Mutating an antibody against a Phytophthora effector

The starting design is an antibody Fv that sits against a largely helical face of an RxLR effector protein from Phytophthora parasitica. All structures and binding outcomes here come from computer prediction, not measurement.

Target: MFSSSVSKAASKKYLRNSDIYDKMLPDNSKYLETLAVWKTQEYSIGKVERAMKKLDRDSDEITYITNGYKAFLESGNVRLK

Starting design: VH: QVQLQQSGPGLVKPSGTLSLTCAVSGASVSDSYIWSWVRQSPGRGLEWIGGIFLTEITSYSPSLKSRVTMSVDQPKNQFSLHLTSVTAADTAVYYCARDEVDNHYWGQGTLVTVSS VL: DIQLTQSPSSLSVSVGDRVTITCRASQAVGRYLAWYQQKPGKAPKLLLYAASYLGSGVPSRFSGSGSGTDFTLTISSLQPEDFATYYCQHFNFYPFFGGGTKVEIK

Predicted complex (target, then binder):
Amino acid sequence: MFSSSVSKAASKKYLRNSDIYDKMLPDNSKYLETLAVWKTQEYSIGKVERAMKKLDRDSDEITYITNGYKAFLESGNVRLK
Amino acid sequence: QVQLQQSGPGLVKPSGTLSLTCAVSGASVSDSYIWSWVRQSPGRGLEWIGGIFLTEITSYSPSLKSRVTMSVDQPKNQFSLHLTSVTAADTAVYYCARDEVDNHYWGQGTLVTVSS
Amino acid sequence: DIQLTQSPSSLSVSVGDRVTITCRASQAVGRYLAWYQQKPGKAPKLLLYAASYLGSGVPSRFSGSGSGTDFTLTISSLQPEDFATYYCQHFNFYPFFGGGTKVEIK
Repeated sequence: MFSSSVSKAASKKYLRNSDIYDKMLPDNSKYLETLAVWKTQEYSIGKVERAMKKLDRDSDEITYITNGYKAFLESGNVRLK
Repeated sequence: QVQLQQSGPGLVKPSGTLSLTCAVSGASVSDSYIWSWVRQSPGRGLEWIGGIFLTEITSYSPSLKSRVTMSVDQPKNQFSLHLTSVTAADTAVYYCARDEVDNHYWGQGTLVTVSS
Repeated sequence: DIQLTQSPSSLSVSVGDRVTITCRASQAVGRYLAWYQQKPGKAPKLLLYAASYLGSGVPSRFSGSGSGTDFTLTISSLQPEDFATYYCQHFNFYPFFGGGTKVEIK
């Protein structure tokens, strides 16, 4: 219970930081690294989408990232260890 | 200075397997960069085949996914391409590359001909 | 699959000309489109990324624009070293190139 609440707060703090998206959008390597981190943390596509909408990110950016994350999750690639 | 040196046979029989290797110097294949294969043919132009990231994370072109694998040989500092069940449509110049934001490193190119 | 359609497939131009090349995506790709330049016998070179940002060492006569499905590459005043084939490319875990546009001397 307590650890679940802390984990939820930590993920919101992490995902609600525009710097993540500013760094991943222009850099294909950082893009893939970030998707792999999200898979390791088991963030849903919806969680990422909501965080980006909360930050008022452009709809094209949200679509690019959520489509890429969906494709990454469907590929069966392993998590970062 | 980063350099990519390609090796592998330039002639492959139909239905066989195309196998190419890219040897990396001046950097490590385990670095946080995408290590890619791209090919180019007169009829199809430039085509990204796939990439491998952190030795294990792969992204393959959907049209080739069923026939392509990529791998890293970390001790030799190399990454490789395998394309199975080749036909004449797979005849092309193949390039390995390291993808970056503002600068790219490319291998010298290897013409692979699929013919009996 | 995302299809990238470039036009024209080739054009004949003179040094000093303004050159415009287009790339159309079959579905919206935001601004996440790159342009490459390739000369005969050489590997491609990154020219522009994220539709409009110049790659390392790329001269300012090259510019790009577009978002969504329609993108342009512009060379404001063609130089002799700009005769080449130009490719657009989208990376969204499934990377695709356009068919290319050959820019050749008139």

VH meets the target around Ser29, Leu32 and the loop holding Asn77, while VL reaches across Leu25, Tyr64 and Phe72. Antibody residues are labelled VH or VL and numbered sequentially along each chain; unlabelled residues are the target's. Each candidate is compared with the parent sequence, the best design so far.

Q: VL Tyr32 rests on Leu25, Glu61 and Tyr64. Does mutating tyrosine 32 to serine sacrifice predicted binding strength?

A: Yes, heavily, and no reliable pose emerges. Serine is probably too small to cover the ring's patch.

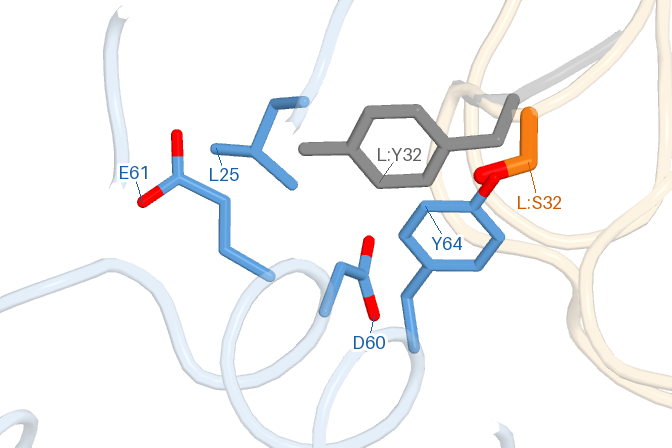
VL tyrosine 32 (gray) to serine (orange), overlaid on the parent's pose, with the target's Leu25, Glu61 and Tyr64 in blue. Only one of the repeated predictions is pictured each time, with dashes for its possible hydrogen bonds; some don't hold up in repeat predictions, and the text doesn't count them.

Q: VH Ile57 touches Phe72, Asn77 and Leu80. With VH isoleucine 57 to valine alongside VL tyrosine 32 to serine, does the modelled hold match the parent's?

A: No, it is far weaker, again without a settled pose. The serine alone could account for that.

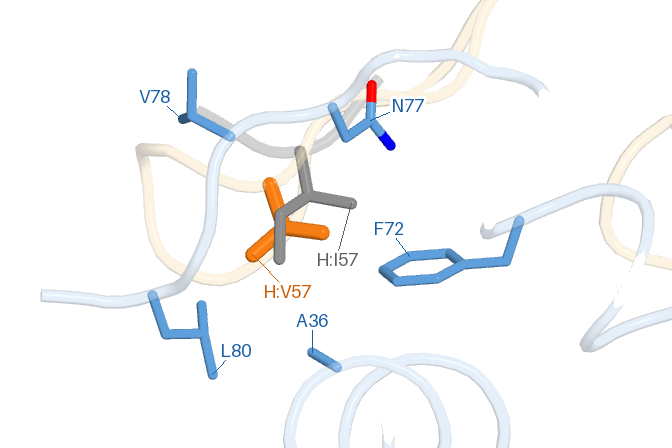
VH isoleucine 57 to valine, near Phe72, Asn77 and Leu80.

Q: VH Ile34 contacts Asn28, Ser29 and Leu32, and VL Asn92 contacts Tyr64. Would VH isoleucine 34 to valine plus VL asparagine 92 to glycine loosen the predicted grip?

A: No, it tightens, and this becomes the parent sequence. The valine keeps Asn28 and Ser29, the glycine only grazes the target, and VL Val29 now meets Tyr64. Removing a side chain may let VL settle closer, but this pair cannot assign credit.

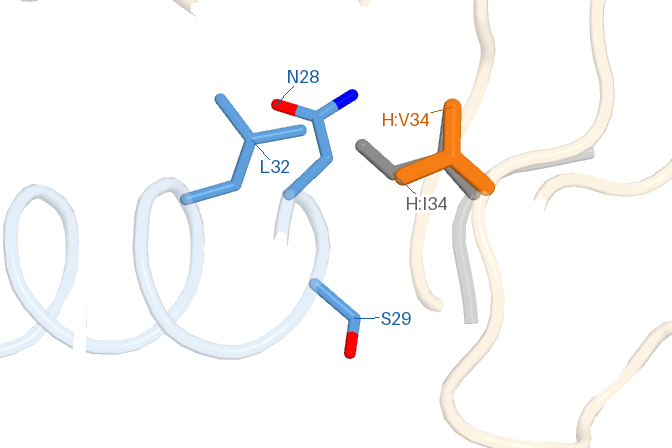
VH isoleucine 34 to valine, beside Asn28, Ser29 and Leu32.

Q: VL Val29 touches Tyr64, and VL Phe93 nestles among Leu32, Ala71, Phe72 and Ser75. Tighter or looser in the model after valine 29 to threonine and phenylalanine 93 to tyrosine?

A: Much looser, with no dependable pose. Both add hydroxyls at mostly nonpolar contacts, so either could be responsible.

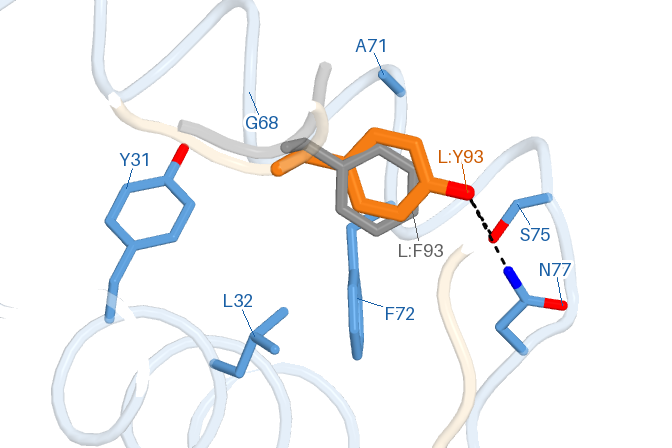
VL phenylalanine 93 to tyrosine, among Leu32, Ala71 and Phe72.

Q: VL Val29 lies against Tyr64, and VL Tyr49 against Pro26. Do valine 29 to tryptophan and tyrosine 49 to phenylalanine cost predicted strength?

A: Yes, a great deal, and the pose is uncertain. Tryptophan may be too bulky, though the lost hydroxyl could also matter.

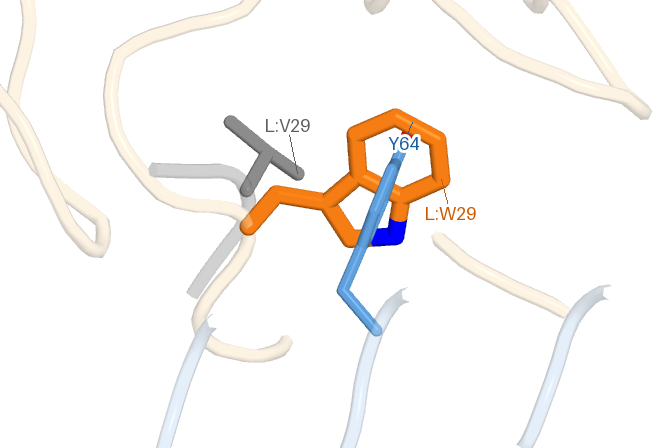
VL valine 29 to tryptophan, overlaid on the parent's pose near Tyr64.

Q: VH Ile57 now leans on Phe72. With isoleucine 57 to valine alone, is the antibody expected to hold on as well?

A: No, less well. Valine still reaches Phe72, so the contacts offer little explanation.

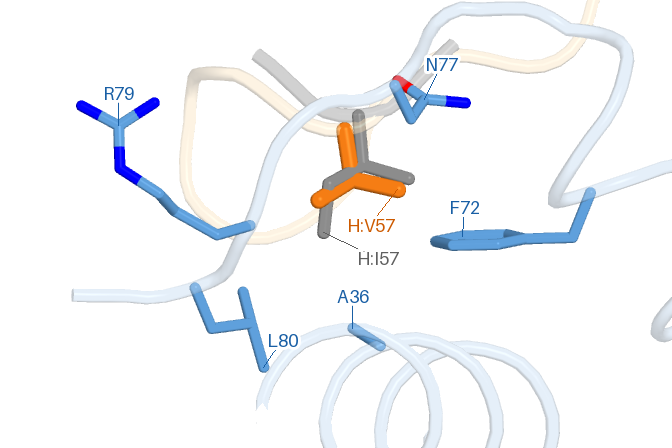
VH isoleucine 57 to valine, near Phe72 and Asn77.

Q: VL Gly92 brushes Asn28, Tyr31 and Tyr64. Would reverting glycine 92 to asparagine loosen the computed grip?

A: Yes, greatly, leaving no reliable pose. This points to the glycine as the useful half of the earlier pair.

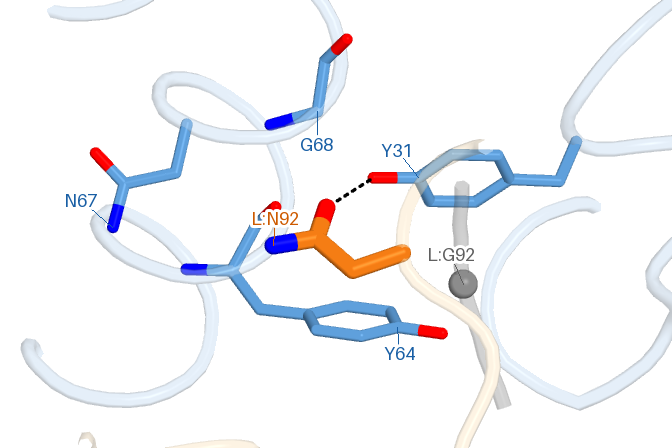
VL glycine 92 to asparagine, near Tyr31 and Tyr64.

Q: VH Ile57 sits on Phe72, and VL Gly92 skims Tyr64. Is predicted binding tighter or looser after VH isoleucine 57 to aspartate and VL glycine 92 to leucine?

A: Far looser, with the pose unresolved. A charge beside Phe72 and extra bulk beside Tyr64 are both plausible causes.

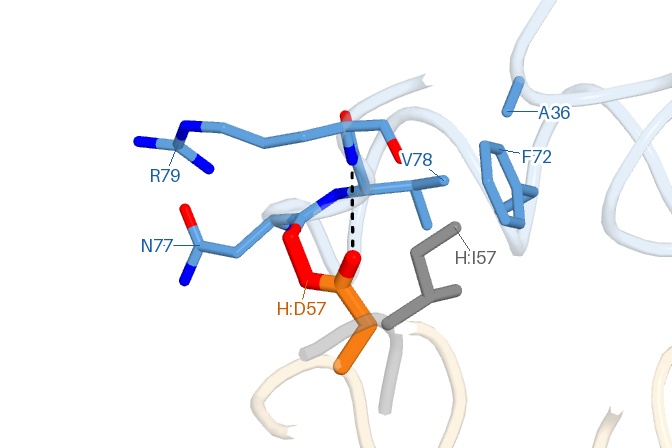
VH isoleucine 57 to aspartate, near Phe72 and Asn77.

Q: VH Phe53 covers Ser29, Leu32 and Glu33, while VL Phe91 touches Pro26, Asp27, Asn28 and Tyr31. Do VH phenylalanine 53 to tyrosine and VL phenylalanine 91 to valine sacrifice modelled strength?

A: No, it is about the same, and the parent stays. The tyrosine adds a hydrogen bond to Glu33. The valine keeps only Asn28 and a backbone hydrogen bond with Tyr64, so gain and loss may cancel.

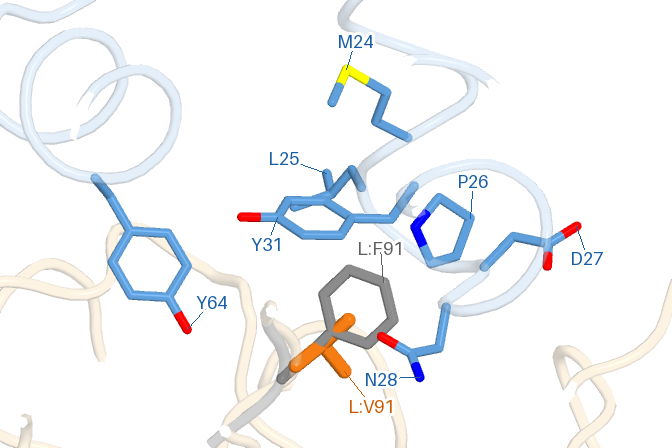
VL phenylalanine 91 to valine, near Pro26, Asn28 and Tyr64.

Q: VL Phe93 spans Leu32, Ala71, Phe72 and Ser75. Does phenylalanine 93 to leucine preserve the predicted hold?

A: No, it weakens. Leucine keeps Ala71 and Phe72 but loses Leu32 and Ser75, suggesting that the site needs the ring's breadth as well as its hydrophobicity.

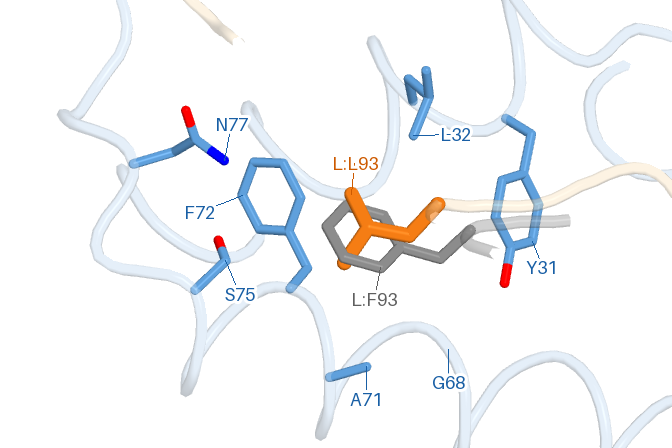
VL phenylalanine 93 to leucine, among Leu32, Ala71, Phe72 and Ser75.

Q: VL Tyr32 lies on Leu25 and Tyr64. Would tyrosine 32 to glutamate be expected to lose grip?

A: Yes, badly, with no settled pose. Like serine, glutamate lacks the ring, and it probably brings an unwelcome negative charge near Glu61.

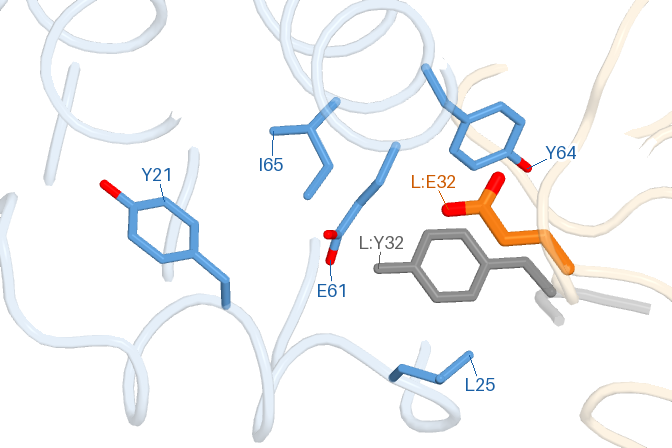
VL tyrosine 32 to glutamate, overlaid on the parent's pose near Leu25, Glu61 and Tyr64.

Q: VL Gly30 makes no lasting target contact. Tighter or looser in the prediction after glycine 30 to serine?

A: Tighter, and it becomes the parent sequence. Serine meets Asp60 and Glu61, VL Tyr32 gains Ile65, and VL Ala50 gains Leu25. A small polar side chain seems to suit this acidic edge and may steady the loop.

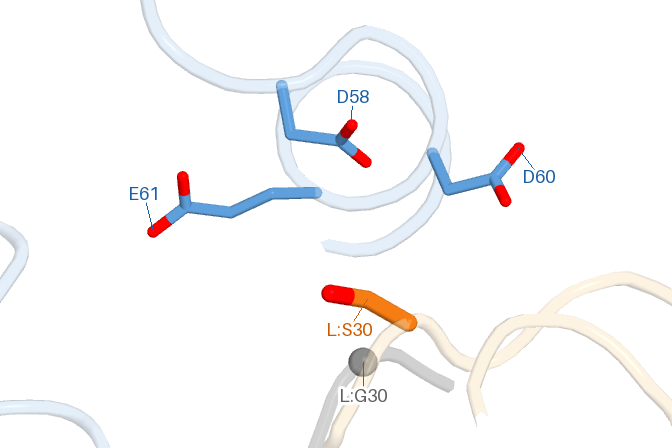
VL glycine 30 to serine, beside Asp60 and Glu61.

Q: VL Gly92 still only skims Asn28, Tyr31 and Tyr64. In this new parent, does glycine 92 to asparagine sacrifice predicted strength?

A: Yes, a lot. This time there is a pose, with asparagine against Tyr64. The contacts do not explain so large a loss; the loop may need glycine's small size or backbone freedom.

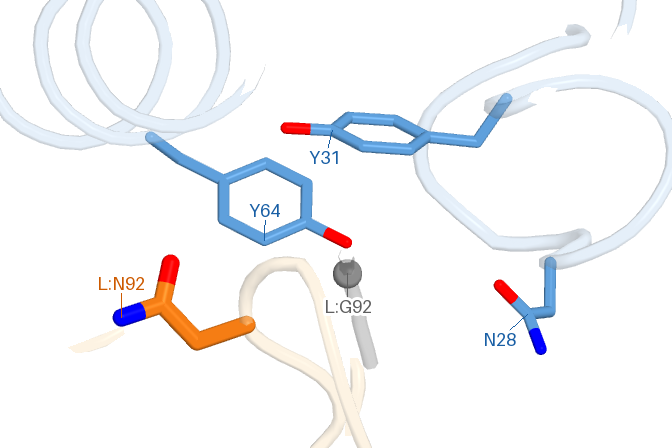
VL glycine 92 to asparagine, near Asn28, Tyr31 and Tyr64.

Q: VH Val34 touches Asn28, Ser29 and Leu32. With valine 34 back to isoleucine, does the modelled antibody hold on as well?

A: Yes, and even better, making this the parent sequence. Isoleucine keeps those contacts and adds a backbone hydrogen bond with Ser29. Some valine candidates have that bond too, so a snugger fit may be the reason.

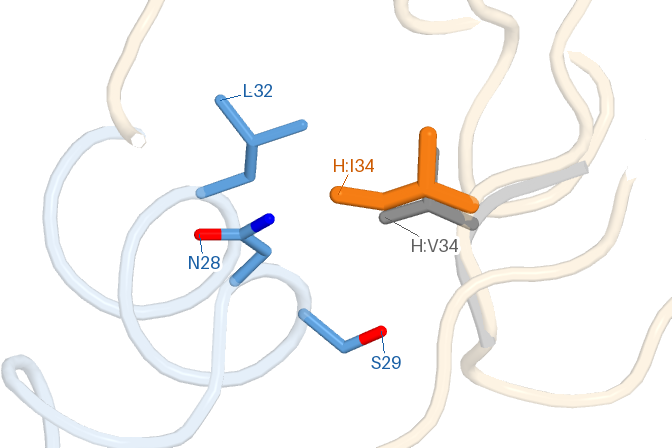
VH valine 34 to isoleucine, beside Asn28, Ser29 and Leu32.

Q: VL Ser30 meets Asp60 and Glu61, and VL Phe93 fills the site by Leu32 and Phe72. Would serine 30 to lysine with phenylalanine 93 to serine loosen the predicted grip?

A: Yes, sharply, and no trustworthy pose appears. Given the leucine result, losing the ring is a likely cause, but lysine's own effect is unknown.

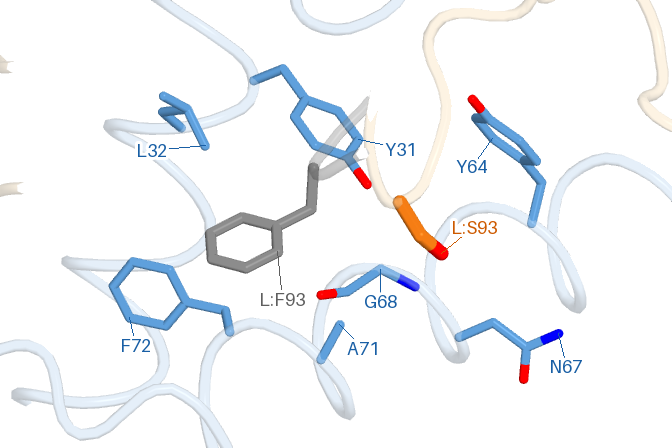
VL phenylalanine 93 to serine, overlaid on the parent's pose near Leu32, Ala71 and Phe72.

Q: VL Tyr32 now contacts Met24, Leu25, Tyr31, Tyr64 and Ile65. Is computed binding tighter or looser after tyrosine 32 to serine?

A: Looser, though the pose survives. Serine touches Tyr64 and hydrogen bonds to the Leu25 backbone, while VL Arg31 and VL Ala50 lose Leu25. The new bond apparently cannot replace broad aromatic packing.

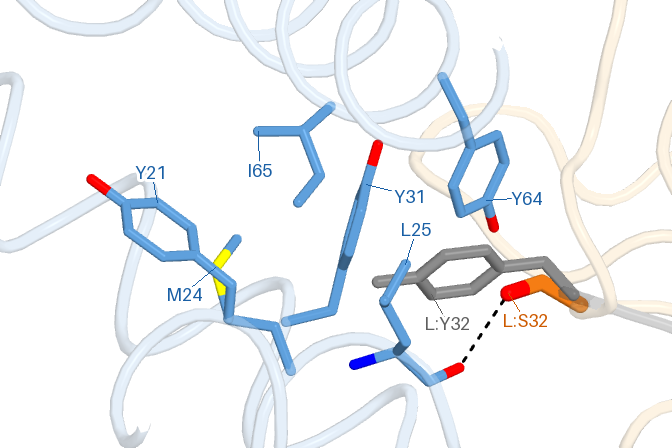
VL tyrosine 32 to serine, among Met24, Leu25, Tyr64 and Ile65.

Q: VH Phe53 lies over Ser29, Leu32 and Glu33, and VL Tyr32 over the Leu25 patch. Does VH phenylalanine 53 to tyrosine with VL tyrosine 32 to serine cost predicted strength?

A: Yes, far more than the serine alone. The tyrosine bonds to Glu33, but the ring's packing in VL is gone, and VL His90 loses its hydrogen bond to Tyr64. Why the pair fares so much worse is unclear.

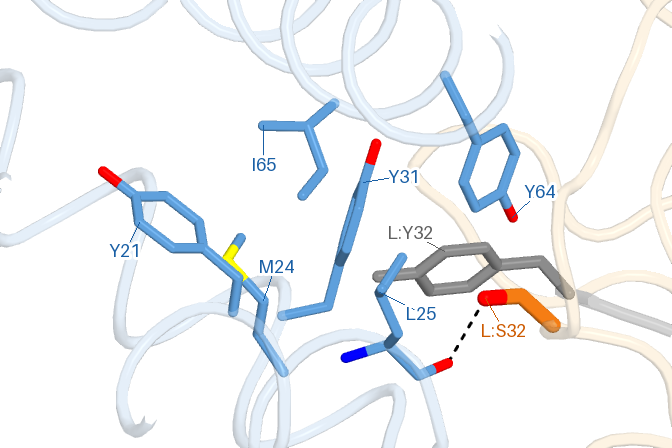
VL tyrosine 32 to serine, near Leu25, Tyr31 and Tyr64.

Q: VH Phe53 borders Glu33, and VH Ile57 touches Phe72, Asn77 and Leu80. With phenylalanine 53 to tyrosine and isoleucine 57 to valine, is the expected hold as good as before?

A: Yes, about as good, so the parent stays. Tyrosine again bonds to Glu33, perhaps offsetting valine's loss of Asn77 and Leu80.

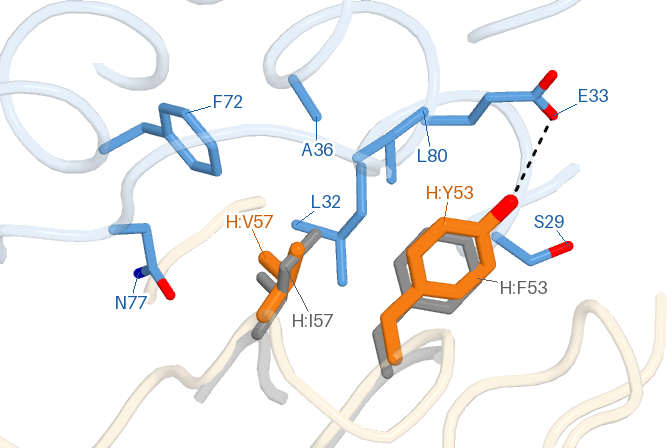
VH phenylalanine 53 to tyrosine and isoleucine 57 to valine, near Leu32, Glu33, Phe72 and Leu80.

The best design carries VL glycine 30 to serine and VL asparagine 92 to glycine, with VH back at its starting sequence. It is predicted to bind far better than the start, with a confidently modelled interface.

Final design: VH: QVQLQQSGPGLVKPSGTLSLTCAVSGASVSDSYIWSWVRQSPGRGLEWIGGIFLTEITSYSPSLKSRVTMSVDQPKNQFSLHLTSVTAADTAVYYCARDEVDNHYWGQGTLVTVSS VL: DIQLTQSPSSLSVSVGDRVTITCRASQAVSRYLAWYQQKPGKAPKLLLYAASYLGSGVPSRFSGSGSGTDFTLTISSLQPEDFATYYCQHFGFYPFFGGGTKVEIK

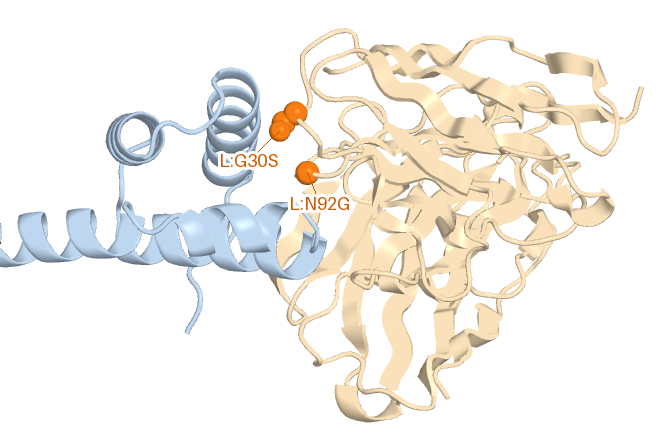
The final complex, target in pale blue and antibody in pale orange, with side chains that differ from the start as orange spheres.

The predictions favor aromatic rings on this target's nonpolar patches: VL Tyr32 across Leu25, Tyr64 and Ile65, and VL Phe93 among Leu32, Ala71 and Phe72. Around these, they favor glycine at VL 92 and a small polar serine at VL 30, beside Asp60 and Glu61. In VH they prefer isoleucine to valine, both at 34 against Ser29 and Leu32 and at 57 against Phe72. VH 53 appears to accept phenylalanine or tyrosine, though the extra hydrogen bond brings no demonstrated gain.

They argue against replacing either VL ring with a smaller or charged side chain, and against giving VL 92 a side chain. Mutations at VL 29 also deserve caution, although they appear only in pairs.